A minibinder for a DUF3224 domain-containing protein

The target was a DUF3224 domain-containing protein from Sphingomonadaceae.

Target sequence: MTDRRNVTGVWYGRWSSPNPYVAPNSFIATLQERASRVSGSVTEADRQDGTILRSTIDGARAGGRIQFMKQYDGGRLSHTVAYAGTINGAGTEILGTFQFSRYAGDFVMTRETFSADELSEEQATDREVELTPR

Starting binder: MRRRRRRRRRVRLEFYRDGRVEIIVYGPISEQQYIALRLLLEAFYRGEITRKQLRRAVRIVLRDVERLFR

The two are predicted to dock like this:
Amino acid sequence: MTDRRNVTGVWYGRWSSPNPYVAPNSFIATLQERASRVSGSVTEADRQDGTILRSTIDGARAGGRIQFMKQYDGGRLSHTVAYAGTINGAGTEILGTFQFSRYAGDFVMTRETFSADELSEEQATDREVELTPR
Amino acid sequence: MRRRRRRRRRVRLEFYRDGRVEIIVYGPISEQQYIALRLLLEAFYRGEITRKQLRRAVRIVLRDVERLFR
């Protein structure tokens, strides 16, 4: 069983690019994984004015490989960014690349190590917070 | 039996009965860390993460992660 690499949970992320028009930034990702499908949301601060940008996640994980699309919600930004990465054996770090149009760069996502009890609790808690906002 | 004592706490979270939370950080933080804490609060207030998830993520944000991006 590969539950250590199940990506359900809260991740702290950062990205960077050698392209000077792609400023580095931080983000918080809340991911859910069921049957190898990955969904969730990302929040980040708009570097232009500090307001919160939101996006949704849709993708998949197979073993130590994950890929997903991040779709901005249509506020100031509305495009899609492709992410692909590798999850370490402890399930605490994802390293990879992103691409949007001609722009590309690197990202990292990090979370704490879980004990077996904590991992089970984290996955149950994700089900409990899966609520429609209506 | 478990002893987590002498580590100086850099952060304290206060949860109020009305649902508010305060994150109290002792000492300086970087702009990136401050932004990440704001993002975590937003996720919490939107109901996307639990108190436990918030506590854990705050610790990760306040660790020095600059090694991950040099």
């Amino acid at each position: 069983m590969t539950d250590r690499r199940n990506v359900t949970g809260v991740w702290y992320g950062r990205w960077s690019s050698p392209n000077p028009y792609v400023a580095p930034n931080s983000f918080i990702a809340t991911l859910q994984e069921r049957a190898s499908r990955v969904s969730g949301s990302v929040t980040e601060a708009d570097r232009q004015d500090g307001t919160i940008l939101r996006s949704t996640i849709d993708g998949a994980r197979a073993g130590g490989r994950i890929q997903f699309m991040k779709q901005y919600d249509g506020g100031r930004l509305s495009h899609t960014v492709a992410y692909a990465g590798t999850i370490n054996g402890a399930g605490t770090e994802i390293l990879g690349t992103f691409q949007f149009s001609r722009y590309a760069g690197d990202f990292v996502m990090t979370r704490e190590t879980f004990s077996a009890d904590e991992l089970s609790e984290e996955q149950a808690t994700d089900r409990e917070v899966e609520l429609t906002p209506r | 039996m478990r002893r987590r004592r002498r580590r100086r706490r850099r952060v304290r979270l206060e949860f109020y009965r009305d649902g508010r939370v305060e994150i109290i950080v002792y000492g300086p933080i970087s702009e990136q860390q401050y932004i990440a804490l704001r993002l975590l609060l937003e996720a919490f207030y939107r109901g996307e993460i639990t108190r436990k998830q918030l506590r854990r993520a705050v610790r990760i944000v306040l660790r020095d992660v600059e090694r991950l991006f040099r």

All structures and effects on binding described here were computed predictions, plausible perhaps, but not measured.

The first candidate carried Q32T, in the binder's first helix, where the glutamine had hydrogen-bonded to target S26, including its backbone. Computed binding went down. Threonine only grazed target Y12 and S26, and the binder shifted, probably because the shorter side chain could not make the same bonds.

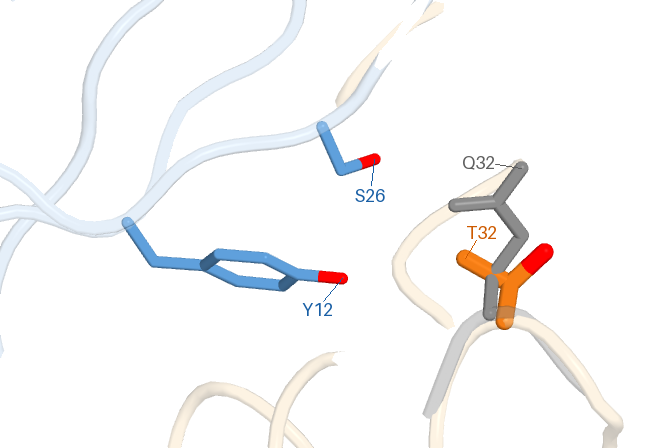
Q32T near target Y12 and S26, with the old side chain in gray, the new one in orange and target residues in blue. Dashes in these pictures mark polar contacts in a single prediction; the text goes by what most predictions agree on, which may be fewer bonds.

L40V shortened a first-helix leucine that rested against target I28. It ranked lower than the current lead, still the starting design. Valine also reached I28, but the pose moved and binder R56 lost its salt bridge to target E118. Leucine's length may have set a better spacing between the proteins.

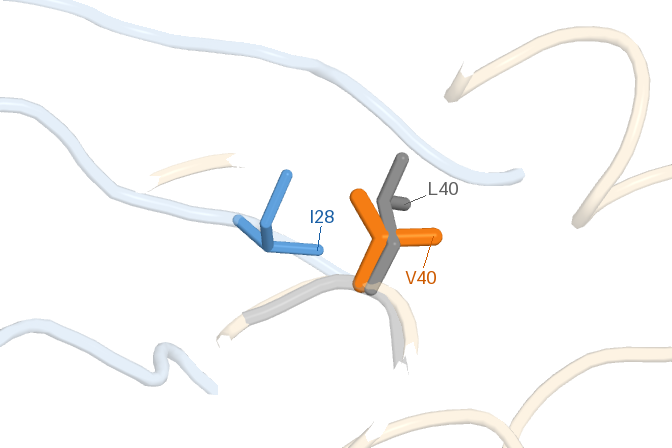
L40V beside target I28.

In the second helix, K52R replaced a lysine that formed a salt bridge with target E121. The ranking was essentially unchanged, and lysine stayed. Arginine merely brushed target E118, which suggested that the original bridge contributed little.

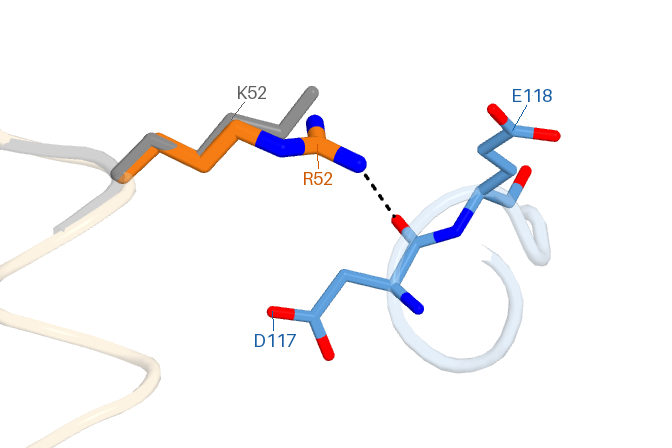
K52R with target D117 and E118.

A36P changed a first-helix alanine that lay against target Y12. This candidate was superior by the score and became the current lead. Proline kept the contact, while binder V65 left Y12 and binder R56 lost its bridge to target E118. The contacts did not explain the gain, although proline's compact ring often sits well against aromatic side chains.

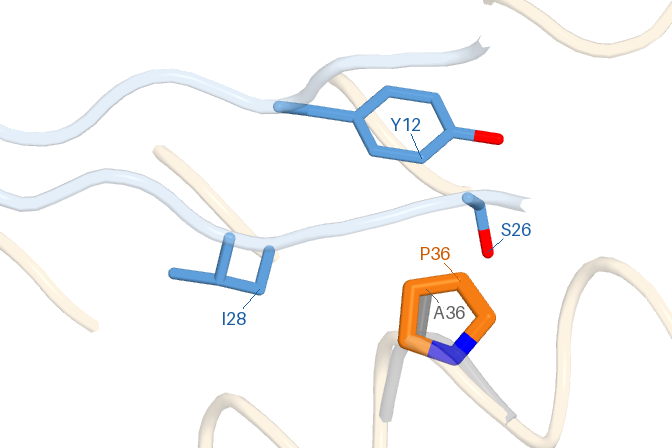
A36P with target Y12, S26 and I28.

R56Q removed a second-helix arginine that lay against target E112 and F114 and now paired with target E122. The result was a predicted loss. Glutamine only skimmed target E112, F114 and L119, and the pose changed. This acidic stretch of the target probably favored a long, positively charged partner.

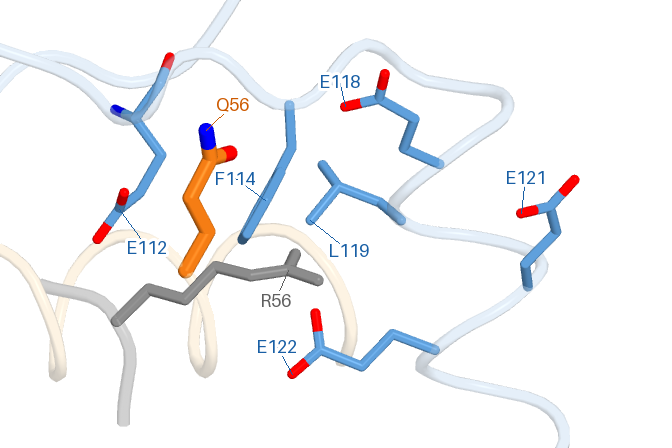
R56Q among target E112, F114, E118, L119, E121 and E122.

A43L enlarged a first-helix alanine that had no steady contact with the target. Computed binding went up, and the edit was carried forward. Leucine reached target I28 and T43, although binder L39 and E42 drew away from target I52. The larger side chain presumably covered nonpolar surface on the target's strands that alanine could not reach.

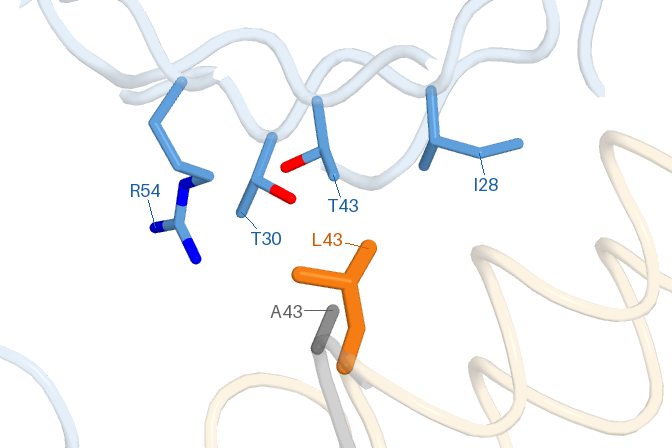
A43L with target I28, T30, T43 and R54.

I49S lay in the loop between the binder's helices, where isoleucine had nestled against target V10. The candidate scored below the current lead. Serine scarcely reached V10 and the binder moved, consistent with the loss of a hydrophobic anchor that a small polar side chain could not replace.

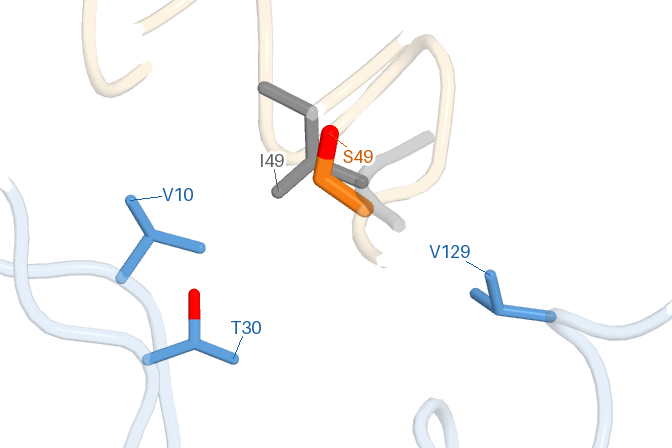
I49S with target V10, T30 and V129.

The next candidate combined E42Y+V65R+F69L. Binder E42, in the first helix, had no steady contact. In the binder's C-terminal tail, V65 had touched target Y12, and F69 had lain against target R14, S16, F107 and V108. The combination ranked higher, and all three edits entered the current lead.

The new tyrosine settled against target T43, I52 and R54 and hydrogen-bonded to R54. Binder R65 and L69 made no lasting contacts, but in the shifted pose binder D64 hydrogen-bonded to target Y12 and met target R14. Either the tyrosine's mix of packing and polar bonding or the rearranged tail could have helped, and no single edit could be credited.

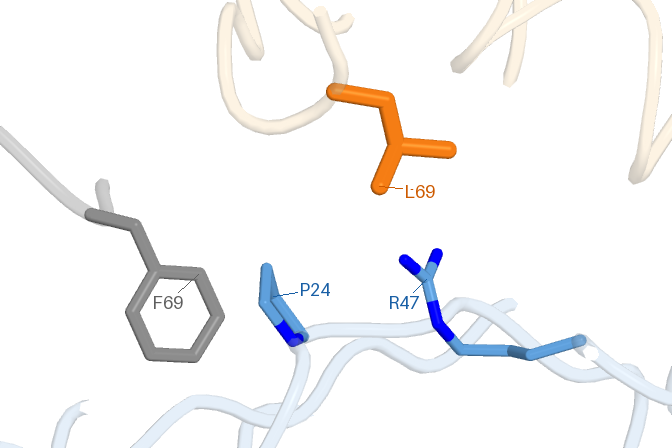
F69L, one of the combined edits, with target P24 and R47.

R6Y+L39Q+D64L altered three regions of the binder. R6, near the N terminus, had no steady partner. L39, in the first helix, had pressed against target F27, I28, T43, E44 and A45, while D64 had a hydrogen bond to target Y12 and a salt bridge to target R14. Computed binding went down sharply.

In the new pose, Q39 touched target I28, E44 and I52, and L64 rested on target Y12 without either polar bond. Putting an amide into a largely nonpolar contact and removing the aspartate's bonds were both plausible causes, and this candidate could not separate them.

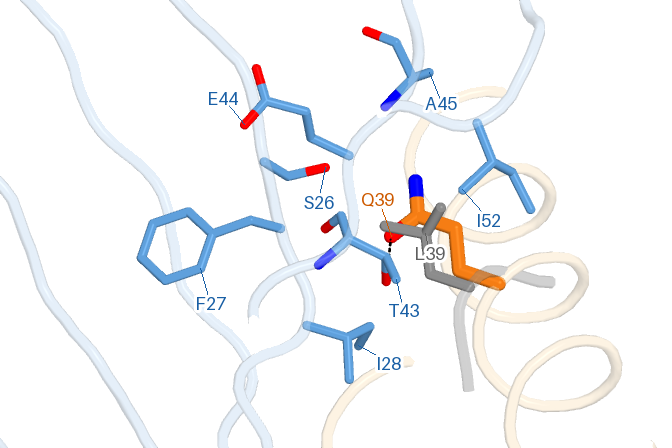
L39Q amid target S26, F27, I28, T43, E44, A45 and I52.

L69E put a negative charge on a tail position where leucine had no stable contact. The candidate ranked about level with the current lead and was not kept. Glutamate found no partner either, so the position seemed to matter little in this pose.

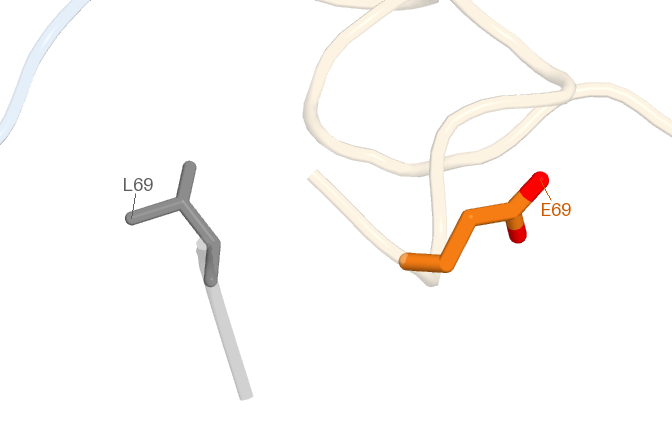
L69E, with no target residue near enough to be drawn.

Q32N returned to the first-helix glutamine, which by now only grazed target Y12 and S26. Computed binding held steady, and glutamine was retained. Asparagine lightly touched target Y12, R14 and S26, while binder E66 lost a salt bridge to target R14. Shortening may have cost less here than with Q32T because the hydrogen bonds to S26 were already gone.

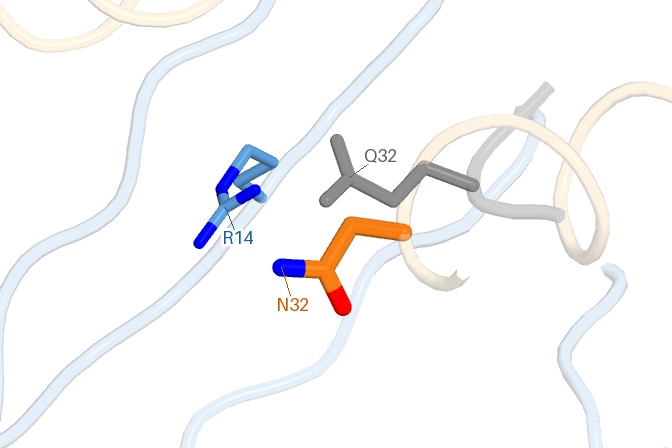
Q32N near target R14.

R6Y was then tried alone, replacing the arginine that had no steady target contact. It made no appreciable difference to the ranking and was set aside. Tyrosine also stayed unengaged, although the pose shifted. This pointed to L39Q, D64L or both as the source of the earlier large predicted loss.

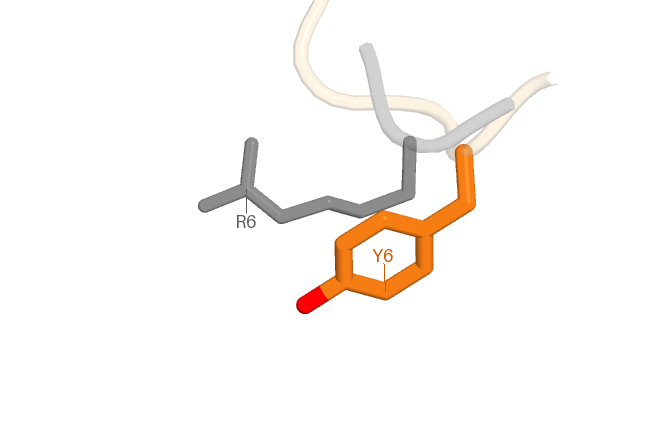
R6Y, with no target residue within drawing range.

R55Q neutralized a second-helix arginine that lacked a regular partner on the target. The candidate scored about the same, leaving the current lead in place. Glutamine made no steady contact either. Unlike its neighbor R56, binder R55 apparently lay outside the interface.

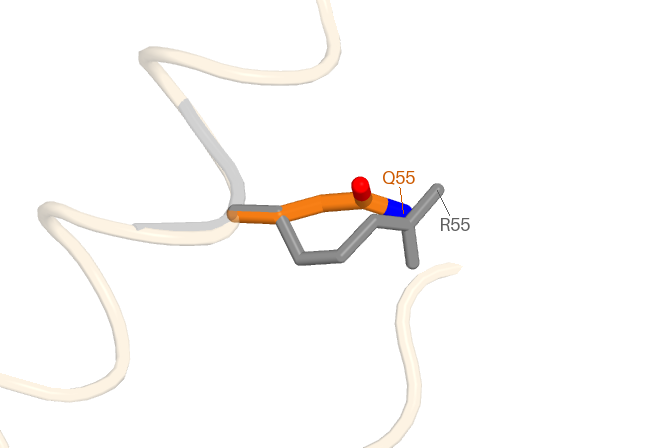
R55Q, with no target residue close enough to show.

R4M+R6P+K52R changed two unengaged N-terminal arginines and the lysine that paired with target E121. There was neither a clear predicted gain nor a loss, and none of the edits was adopted. Binder M4 and P6 remained free, while R52 lay against E121 and preserved the salt bridge. Either basic residue again seemed acceptable at position 52.

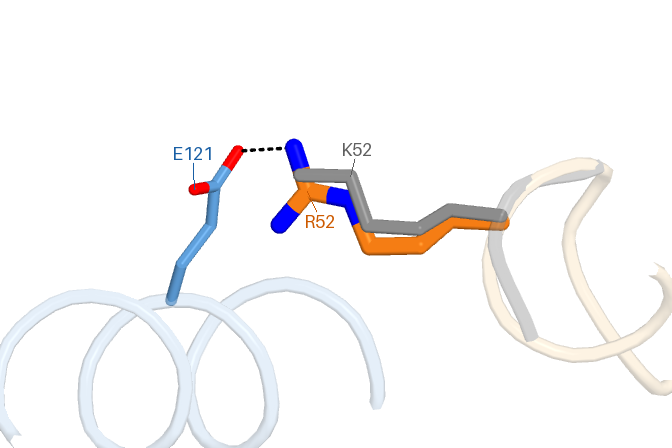
K52R beside target E121.

P36K replaced the first-helix proline that sat against target Y12. This candidate was far inferior by the score. Lysine lay against target S26 instead, and the pose shifted. Binder Y42 lost its hydrogen bond to target R54, binder L43 left target T43, and binder I49 left target V10. A site that accepted alanine and favored proline probably had no room for a long, charged side chain.

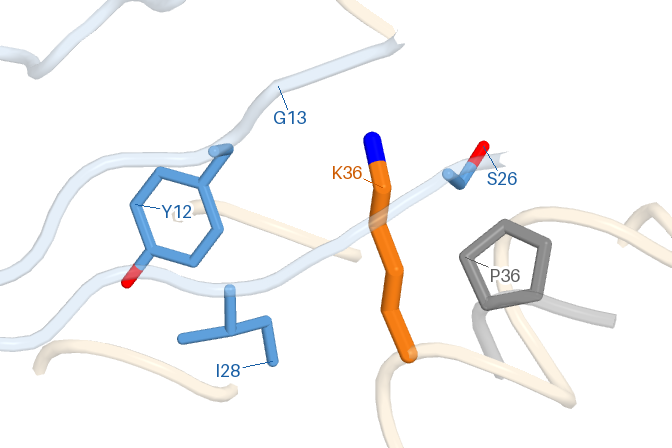
P36K with target Y12, G13, S26 and I28.

R4Y placed an aromatic ring near the binder's N terminus, where arginine had made no persistent contact. Computed binding was about the same, and the edit was dropped. Tyrosine did not engage the target. The bridge from binder E66 to target R14 disappeared, as it had in several other neutral candidates, suggesting that it was dispensable.

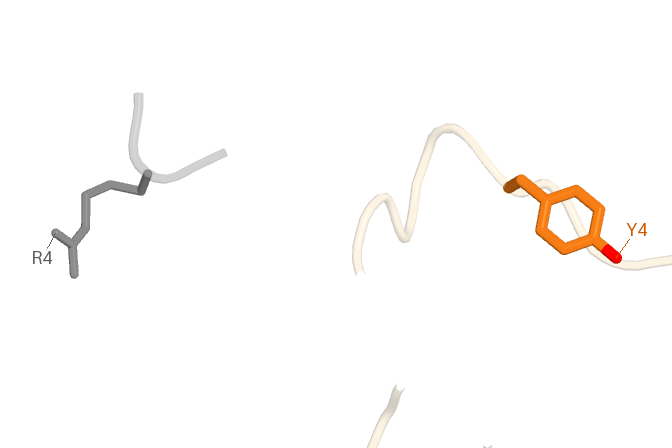
R4Y, with no target residue close enough to appear.

The best design overall carried A36P+E42Y+A43L+V65R+F69L. It ranked far higher than the starting design, and its interface was predicted with confidence.

Final binder: MRRRRRRRRRVRLEFYRDGRVEIIVYGPISEQQYIPLRLLLYLFYRGEITRKQLRRAVRIVLRDRERLLR

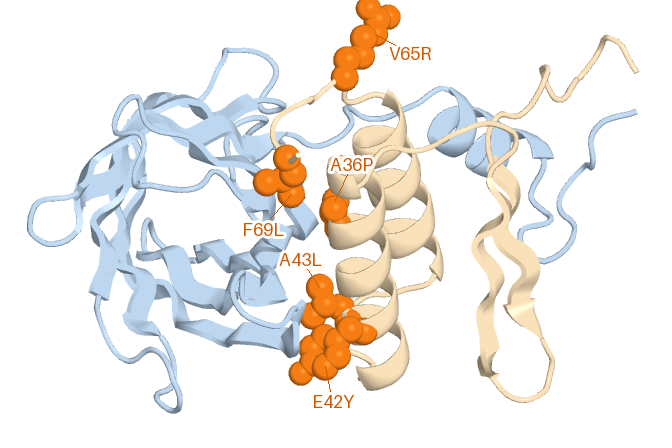
The whole final complex, with the target in pale blue, the binder in pale orange and side chains that differ from the start as orange spheres.

The predictions favored a binder that laid a largely nonpolar helix across the target's strands. That meant a compact residue at binder position 36, with proline the best tried, against target Y12, and leucines at 39, 40 and 43 over the patch around target I28 and T43. In the following loop, isoleucine at 49 suited target V10. Binder Y42 beside target I52 and R54, and binder D64 beside target Y12 and R14, belonged to the best arrangement, although neither they nor L39 were tested alone.

On the second helix, the predictions favored arginine at 56, facing the target's acidic stretch around E112 and E118, and accepted lysine or arginine at 52. Binder I60 and V61 also covered target Y12 but were never varied. Edits at the unengaged binder positions 4, 6 and 55, and at 69 once it had left the interface, offered little. The changes to avoid, for the sake of predicted binding, were a long charged residue at 36, a shorter one at 40, a small polar one at 49, loss of the arginine at 56, threonine at 32 while glutamine still bonded to target S26, and a polar residue at 39 together with a nonpolar one at 64.